The target was a Roadblock/LAMTOR2 domain-containing protein from Chloroflexota bacteria. Its site was a largely hydrophobic face of β-strands, bordered by loops and a helix that carried charged side chains.

Target sequence: MPLPLDKLMHDLATYLRTPLDVVHDVYTLTVPLPGARFQVVSATIRPDHEGHQLIDFVSGVGQVYRGLDPWYLLAMNDKTMFCRVAVVRQMIFVVASQLLDTAQPQEVLIMLREVATTADRLEEQLFARDEN

The starting binder was a 120-residue nanobody: EVQLAESGGGLVEPGGSLRLSCAASGRTSDIIISGWGRQAPGKQRELVATIYRSGNTLYVDSVKGRFTISRDNAKNTVYLQMNSLKPEDTAVYYCNANTEFSSTFIAKSWGQGTQVTVSS

This is the structural model for those sequences.
Amino acid sequence: MPLPLDKLMHDLATYLRTPLDVVHDVYTLTVPLPGARFQVVSATIRPDHEGHQLIDFVSGVGQVYRGLDPWYLLAMNDKTMFCRVAVVRQMIFVVASQLLDTAQPQEVLIMLREVATTADRLEEQLFARDEN
Amino acid sequence: EVQLAESGGGLVEPGGSLRLSCAASGRTSDIIISGWGRQAPGKQRELVATIYRSGNTLYVDSVKGRFTISRDNAKNTVYLQMNSLKPEDTAVYYCNANTEFSSTFIAKSWGQGTQVTVSS
Repeated sequence: MPLPLDKLMHDLATYLRTPLDVVHDVYTLTVPLPGARFQVVSATIRPDHEGHQLIDFVSGVGQVYRGLDPWYLLAMNDKTMFCRVAVVRQMIFVVASQLLDTAQPQEVLIMLREVATTADRLEEQLFARDEN
Repeated sequence: EVQLAESGGGLVEPGGSLRLSCAASGRTSDIIISGWGRQAPGKQRELVATIYRSGNTLYVDSVKGRFTISRDNAKNTVYLQMNSLKPEDTAVYYCNANTEFSSTFIAKSWGQGTQVTVSS
């Protein structure tokens, strides 16, 4: 059963017990992760080339820096099931896309959690303070 | 893009208070979420507090009731008021912002961090 984006996002936020915010048609929630961790994920909608509505779930990671290995980022794409790591204008993102008309909430939740988990892991691996 | 600069860290006794500031510059009108994270020695960086453009806030349980995040839009500055500080709050505190980047992407920027040390 197709759901409007608004209802889908409210249902996800309720299930995750996290606030949902909407600004300029960007839906944003803070995804809880194991170990009392959290990651911000935003959802936007765009048409595909045939006019079908696509949801993009996006979590920003940070800016590319000197010494970052792009092959490491590409290798991450082999390990994920639904999401991908992308670099656009020197910014690193984790993104997953889903057709709105066929979206099933359970599958969307799995996808959303993967976006959050992958972005959280990349943030730690790329930007955490290095004590060693 | 957005650049973030933290200030207000320091040494404080248990039970004391500090107010952290995060000044944003650049494309600040694109900010949809601002927040604070922290990293204690030997630990992973963790969320502390988030403030959405709408004014909604979220806090991690360990700071709820003690810390308050707020925003001054005229100064493009986000604050973290930290009261009833405990030694466990000792960490480098980082501000962050999520910004509209394109029709699809929401980018994330981090500040350089400011040290907070709570000890007697």

Residues are numbered sequentially along each chain, not by an antibody scheme. Each trial made one or more mutations in the incumbent, the best binder up to that point, within its variable loops CDR1, CDR2 and CDR3. All structures and outcomes were computed, and only experiments could confirm them.

## Trial 1: K108->H

K108->H replaced a CDR3 lysine that lay against target G60 and formed a salt bridge with target E123. Carrying it, the binder was predicted to attach far less firmly, and the starting design stayed the incumbent. The variant could not be placed reliably. Histidine is shorter and mostly uncharged, so it probably could not sustain the salt bridge.

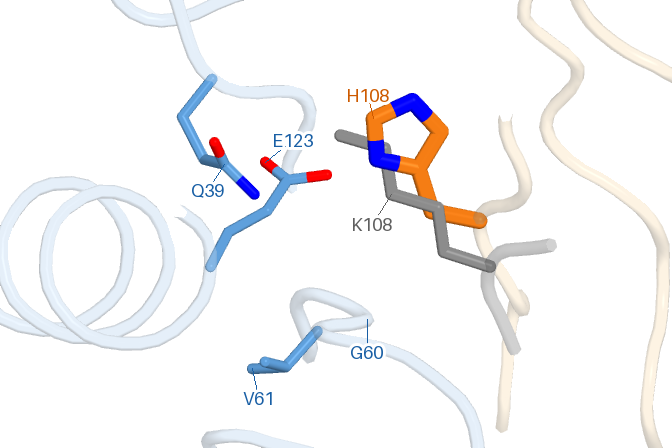
K108->H, with the old side chain in gray, the new one in orange, and target Q39, G60, V61 and E123 in blue. Dashes in these pictures mark polar contacts in a single prediction; the text follows the consensus of the predictions, so the two can differ.

## Trial 2: S54->F

S54->F put an aromatic ring where a CDR2 serine had hydrogen-bonded to target D21. Under this mutation, predicted affinity moved downward, and serine stayed. The new contacts were uncertain, but phenylalanine has no hydroxyl to offer, and its bulk likely fitted poorly beside the carboxylate.

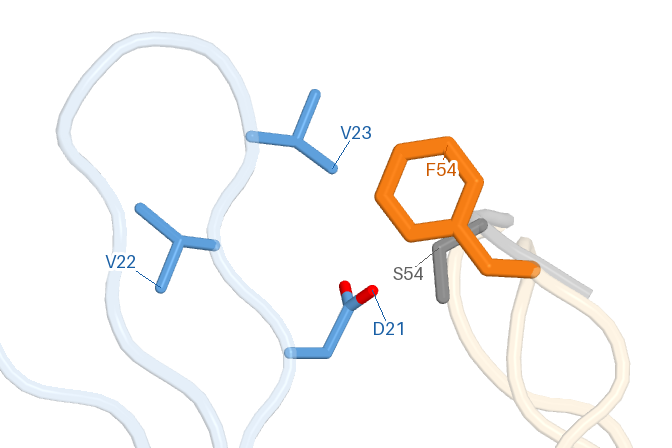
S54->F beside target D21, V22 and V23.

## Trial 3: F101->W

F101->W enlarged a CDR3 residue that touched target V88, R89, M91 and F93 and bonded to R89 through its backbone. In summary, the prediction was a neutral change, and it was not adopted. Tryptophan kept most of those contacts and traded packing against target V88 for a hydrogen bond to its backbone, while binder S54 gained a backbone bond to target D21. The added bonds brought no evident net benefit.

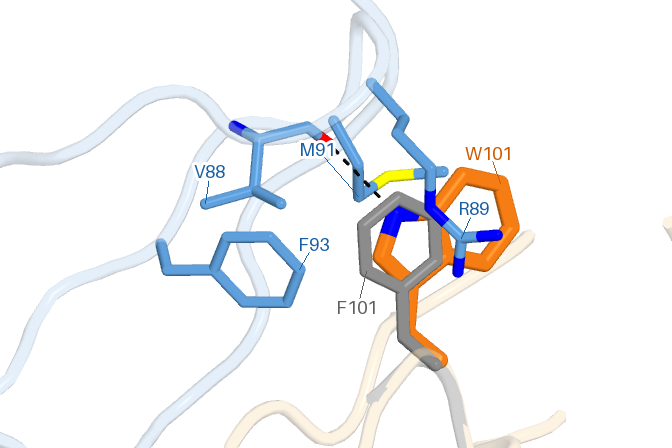
F101->W among target V88, R89, M91 and F93.

## Trial 4: F101->Y

F101->Y added a hydroxyl to the same ring, beside target V88, R89, M91 and F93. This variant was predicted to perform worse than the incumbent and was dropped. No dependable structure emerged to explain why; possibly a hydroxyl at the ring's far tip found no suitable partner.

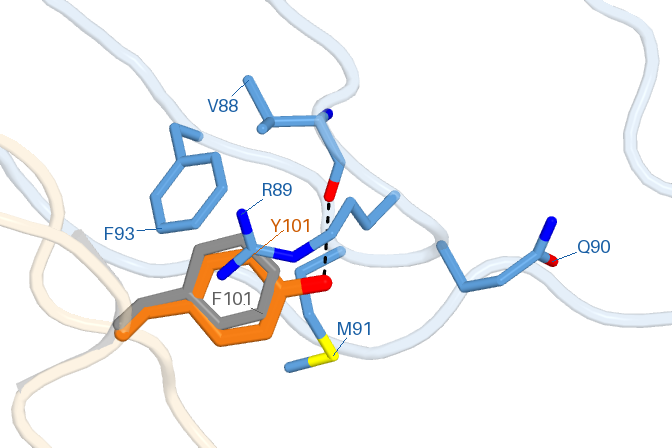
F101->Y with target V88, R89, Q90, M91 and F93.

## Trial 5: I106->F

I106->F changed a CDR3 isoleucine that rested on target V26 and S42 and shared a backbone hydrogen bond with target G60. With phenylalanine, the binder was expected to hold less firmly, so the incumbent stood. Its placement was unresolved, though a broad, rigid ring may have been too large for this spot.

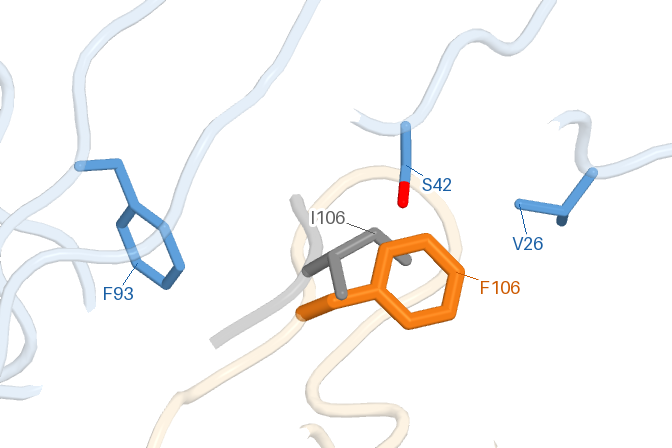
I106->F near target V26, S42 and F93.

## Trial 6: L58->R

L58->R introduced a charge where a CDR2 leucine had leaned on target T30. Computed affinity fell, and leucine was retained. The model gave no trustworthy contacts, but a long, charged side chain plausibly suited this surface less than a compact, nonpolar one.

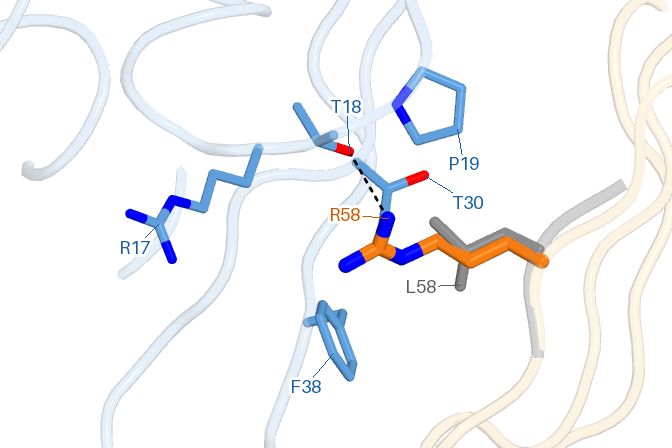
L58->R beside target R17, T18, P19, T30 and F38.

## Trial 7: S102->R

S102->R lengthened a CDR3 residue that had only grazed target R89. The predicted result was a setback, and the mutation was discarded. The geometry remained unclear, although crowding or repulsion between the two arginines was a reasonable suspect.

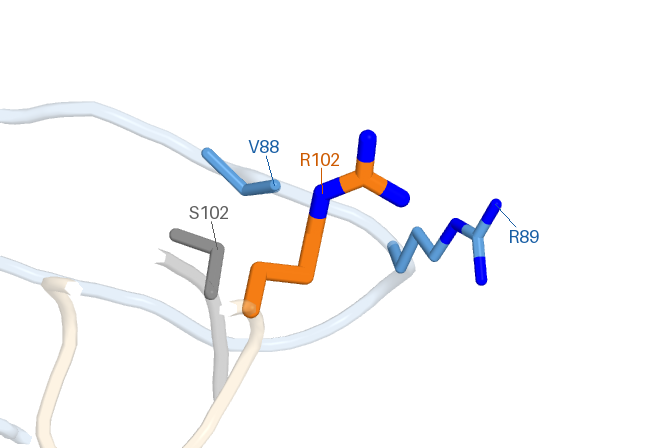
S102->R next to target V88 and R89.

## Trial 8: T57->D, F101->R, T104->I and S109->D

This trial combined T57->D in CDR2 with F101->R, T104->I and S109->D in CDR3. Binder T57 and S109 had only brushed target P19 and M91, respectively. Binder F101 had occupied the patch around target M91 and F93, and T104 had touched target D56.

Against the target, the variant was predicted to perform far worse than the incumbent, and all four mutations were dropped. No reliable complex was obtained. Putting arginine on a mostly hydrophobic patch may have hurt, but no mutation could be blamed individually.

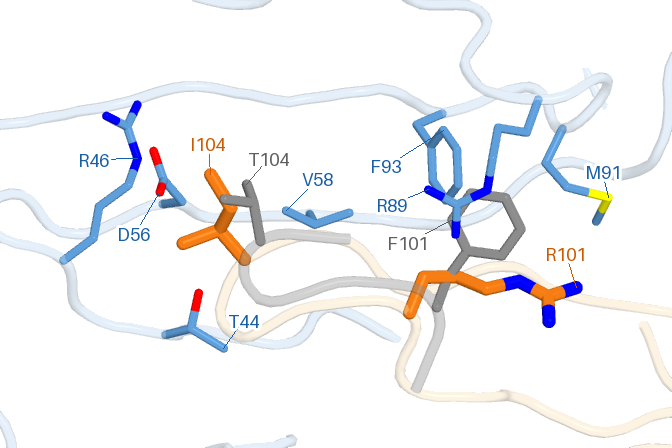
F101->R and T104->I, with the variant laid onto the earlier design's pose, near target T44, D56, V58, R89, M91 and F93.

## Trial 9: T104->G

T104->G removed the CDR3 side chain that touched target D56. Carrying it, the binder was predicted to attach more firmly and became the incumbent. The glycine backbone hydrogen-bonded to target S42, while binder Q44 lost its bond to target R37. Glycine can adopt backbone angles that threonine cannot, which may have let the loop settle against the strands.

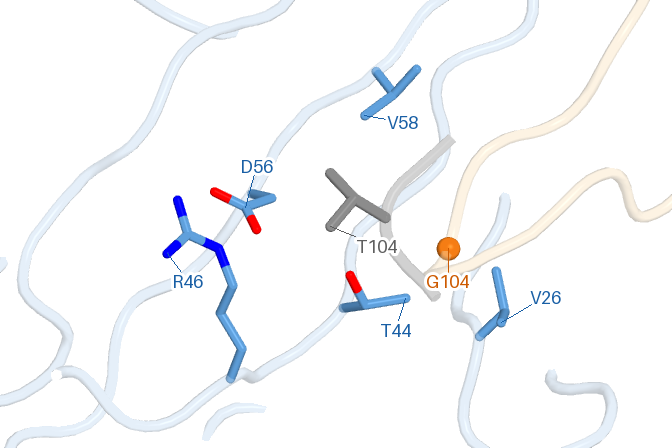
T104->G with target V26, T44, R46, D56 and V58.

## Trial 10: L58->Y

L58->Y replaced the CDR2 leucine, which in the new incumbent nestled against target P19, T30 and F38. Under this mutation, predicted affinity moved sharply downward, and leucine stayed. Tyrosine could not be positioned with confidence. Together with the arginine result, this suggested a niche unsuited to larger, more polar side chains.

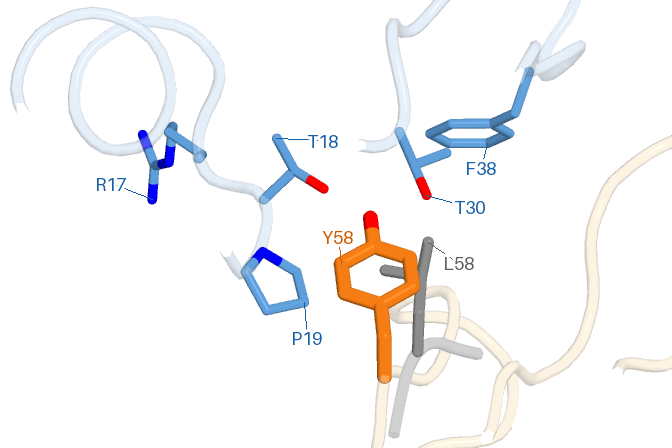
L58->Y beside target R17, T18, P19, T30 and F38.

## Trial 11: N56->S

N56->S shortened a CDR2 residue in marginal contact with target P19, L20 and D21. The computed verdict was a neutral change, leaving the incumbent in place. Serine settled against target P19, but binder S54 lost a hydrogen bond to target D21, so gain and loss may have cancelled.

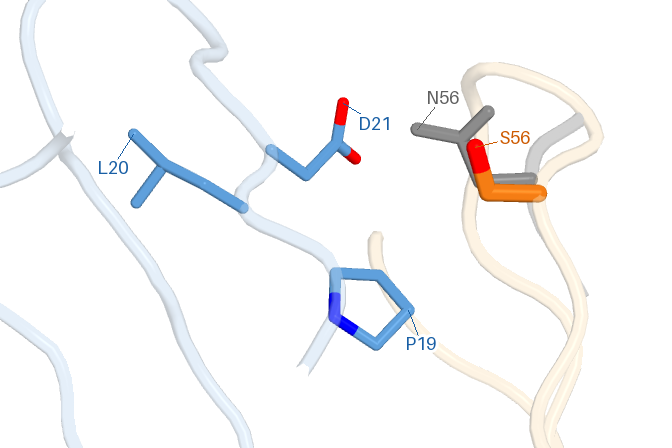
N56->S along target P19, L20 and D21.

## Trial 12: I106->L

I106->L shifted the branch point of a CDR3 side chain that by then touched target V26, T28 and S42. In the prediction, this variant outperformed the incumbent and replaced it. Leucine kept only the contact with target S42, and binder F105 lost its contact with target V88, so the contacts did not explain the gain. Given the phenylalanine result, a medium-sized aliphatic shape seemed to suit the position.

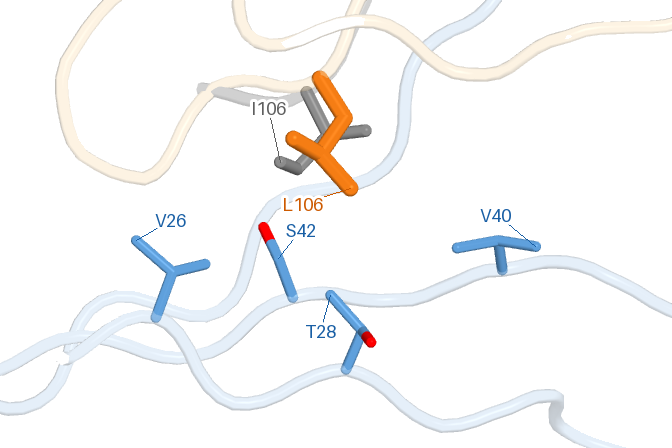
I106->L near target V26, T28, V40 and S42.

## Trial 13: I32->Y

I32->Y placed a ring in CDR1, where isoleucine had touched target V23. With tyrosine, the binder was expected to grip more firmly, and the mutation was carried forward. The ring reached both V23 and V26 on the target, and binder R53 gained a backbone hydrogen bond to target D21. Covering more hydrophobic surface was the likely benefit.

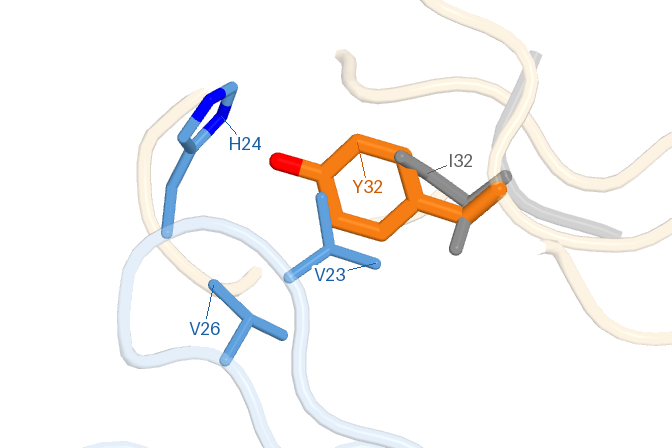
I32->Y beside target V23, H24 and V26.

## Trial 14: I33->V, N98->H, E100->L and F101->H

I33->V in CDR1 came with N98->H, E100->L and F101->H in CDR3. Binder I33 had touched target T28 and V40, N98 had touched target V40, and E100 had no consistent partner. Binder F101 still lay against target V88, R89, M91 and F93. Predicted affinity moved upward, and all four mutations entered the incumbent.

V33 and H98 preserved their predecessors' contacts, and L100 likewise had no stable partner. H101 kept target V88, M91 and F93 but lost both packing and hydrogen bonding with R89. Elsewhere, binder Y32 bonded to target H24, binder Q39 bonded to the backbone of target R129, and binder Y52 reached target T28. In exchange, binder N56, L58 and G104 lost their links to target P19, F38 and S42, respectively. The gain may have reflected this wider resettling and could not be assigned to one mutation.

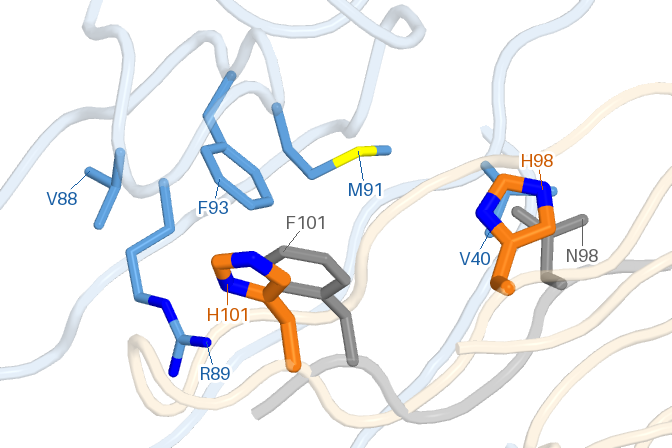
F101->H and N98->H with target V40, V88, R89, M91 and F93.

## Trial 15: F105->N

F105->N substituted a small amide for a CDR3 ring that lay across target D56, V58, F93 and V95. In summary, the prediction was a large setback, and phenylalanine stayed. Asparagine touched only target F93, and binder S103 lost contact with target V88. The small, polar side chain probably left a hydrophobic hollow unfilled.

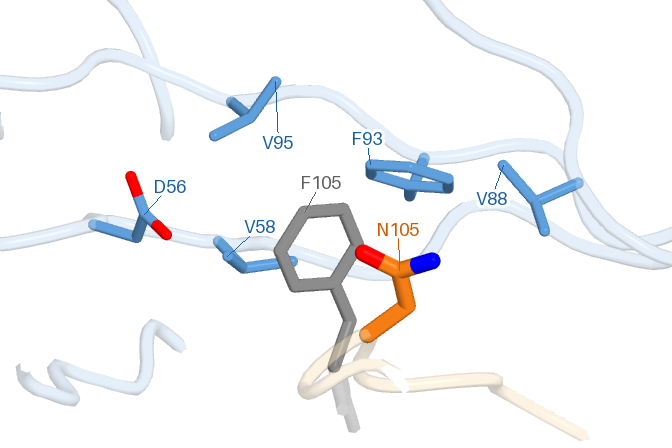
F105->N among target D56, V58, V88, F93 and V95.

## What the predictions favored

The best design came from trial 14 and was predicted to bind far better than the start. It carried I32->Y, I33->V, N98->H, E100->L, F101->H, T104->G and I106->L.

Final sequence: EVQLAESGGGLVEPGGSLRLSCAASGRTSDIYVSGWGRQAPGKQRELVATIYRSGNTLYVDSVKGRFTISRDNAKNTVYLQMNSLKPEDTAVYYCNAHTLHSSGFLAKSWGQGTQVTVSS

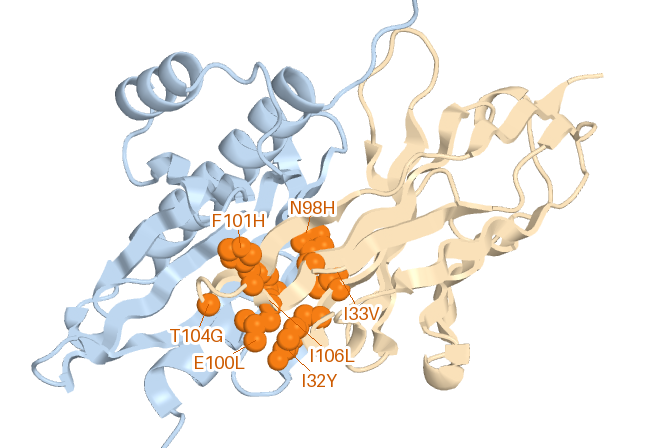
The whole final complex, with the target in pale blue, the binder in pale orange, and side chains that differ from the start as orange spheres.

The predictions favored hydrophobic cover over the target's strands, with polar partners at the edges. In the binder's CDR3, that meant a large nonpolar ring at 105 against target V58, F93 and V95, and lysine at 108 to pair with target E123. Glycine was preferred at 104 and leucine at 106. Position 101 accepted phenylalanine or tryptophan, and histidine alongside other mutations. In the other loops, the favored residues were tyrosine at 32 over target V23 and V26, serine at 54 bonding to target D21, and leucine at 58 against target P19 and T30.

The binder substitutions to avoid, by these predictions, were asparagine at 105, histidine at 108, phenylalanine at 54 or 106, arginine or tyrosine at 58, tyrosine at 101, and arginine at 102 beside target R89.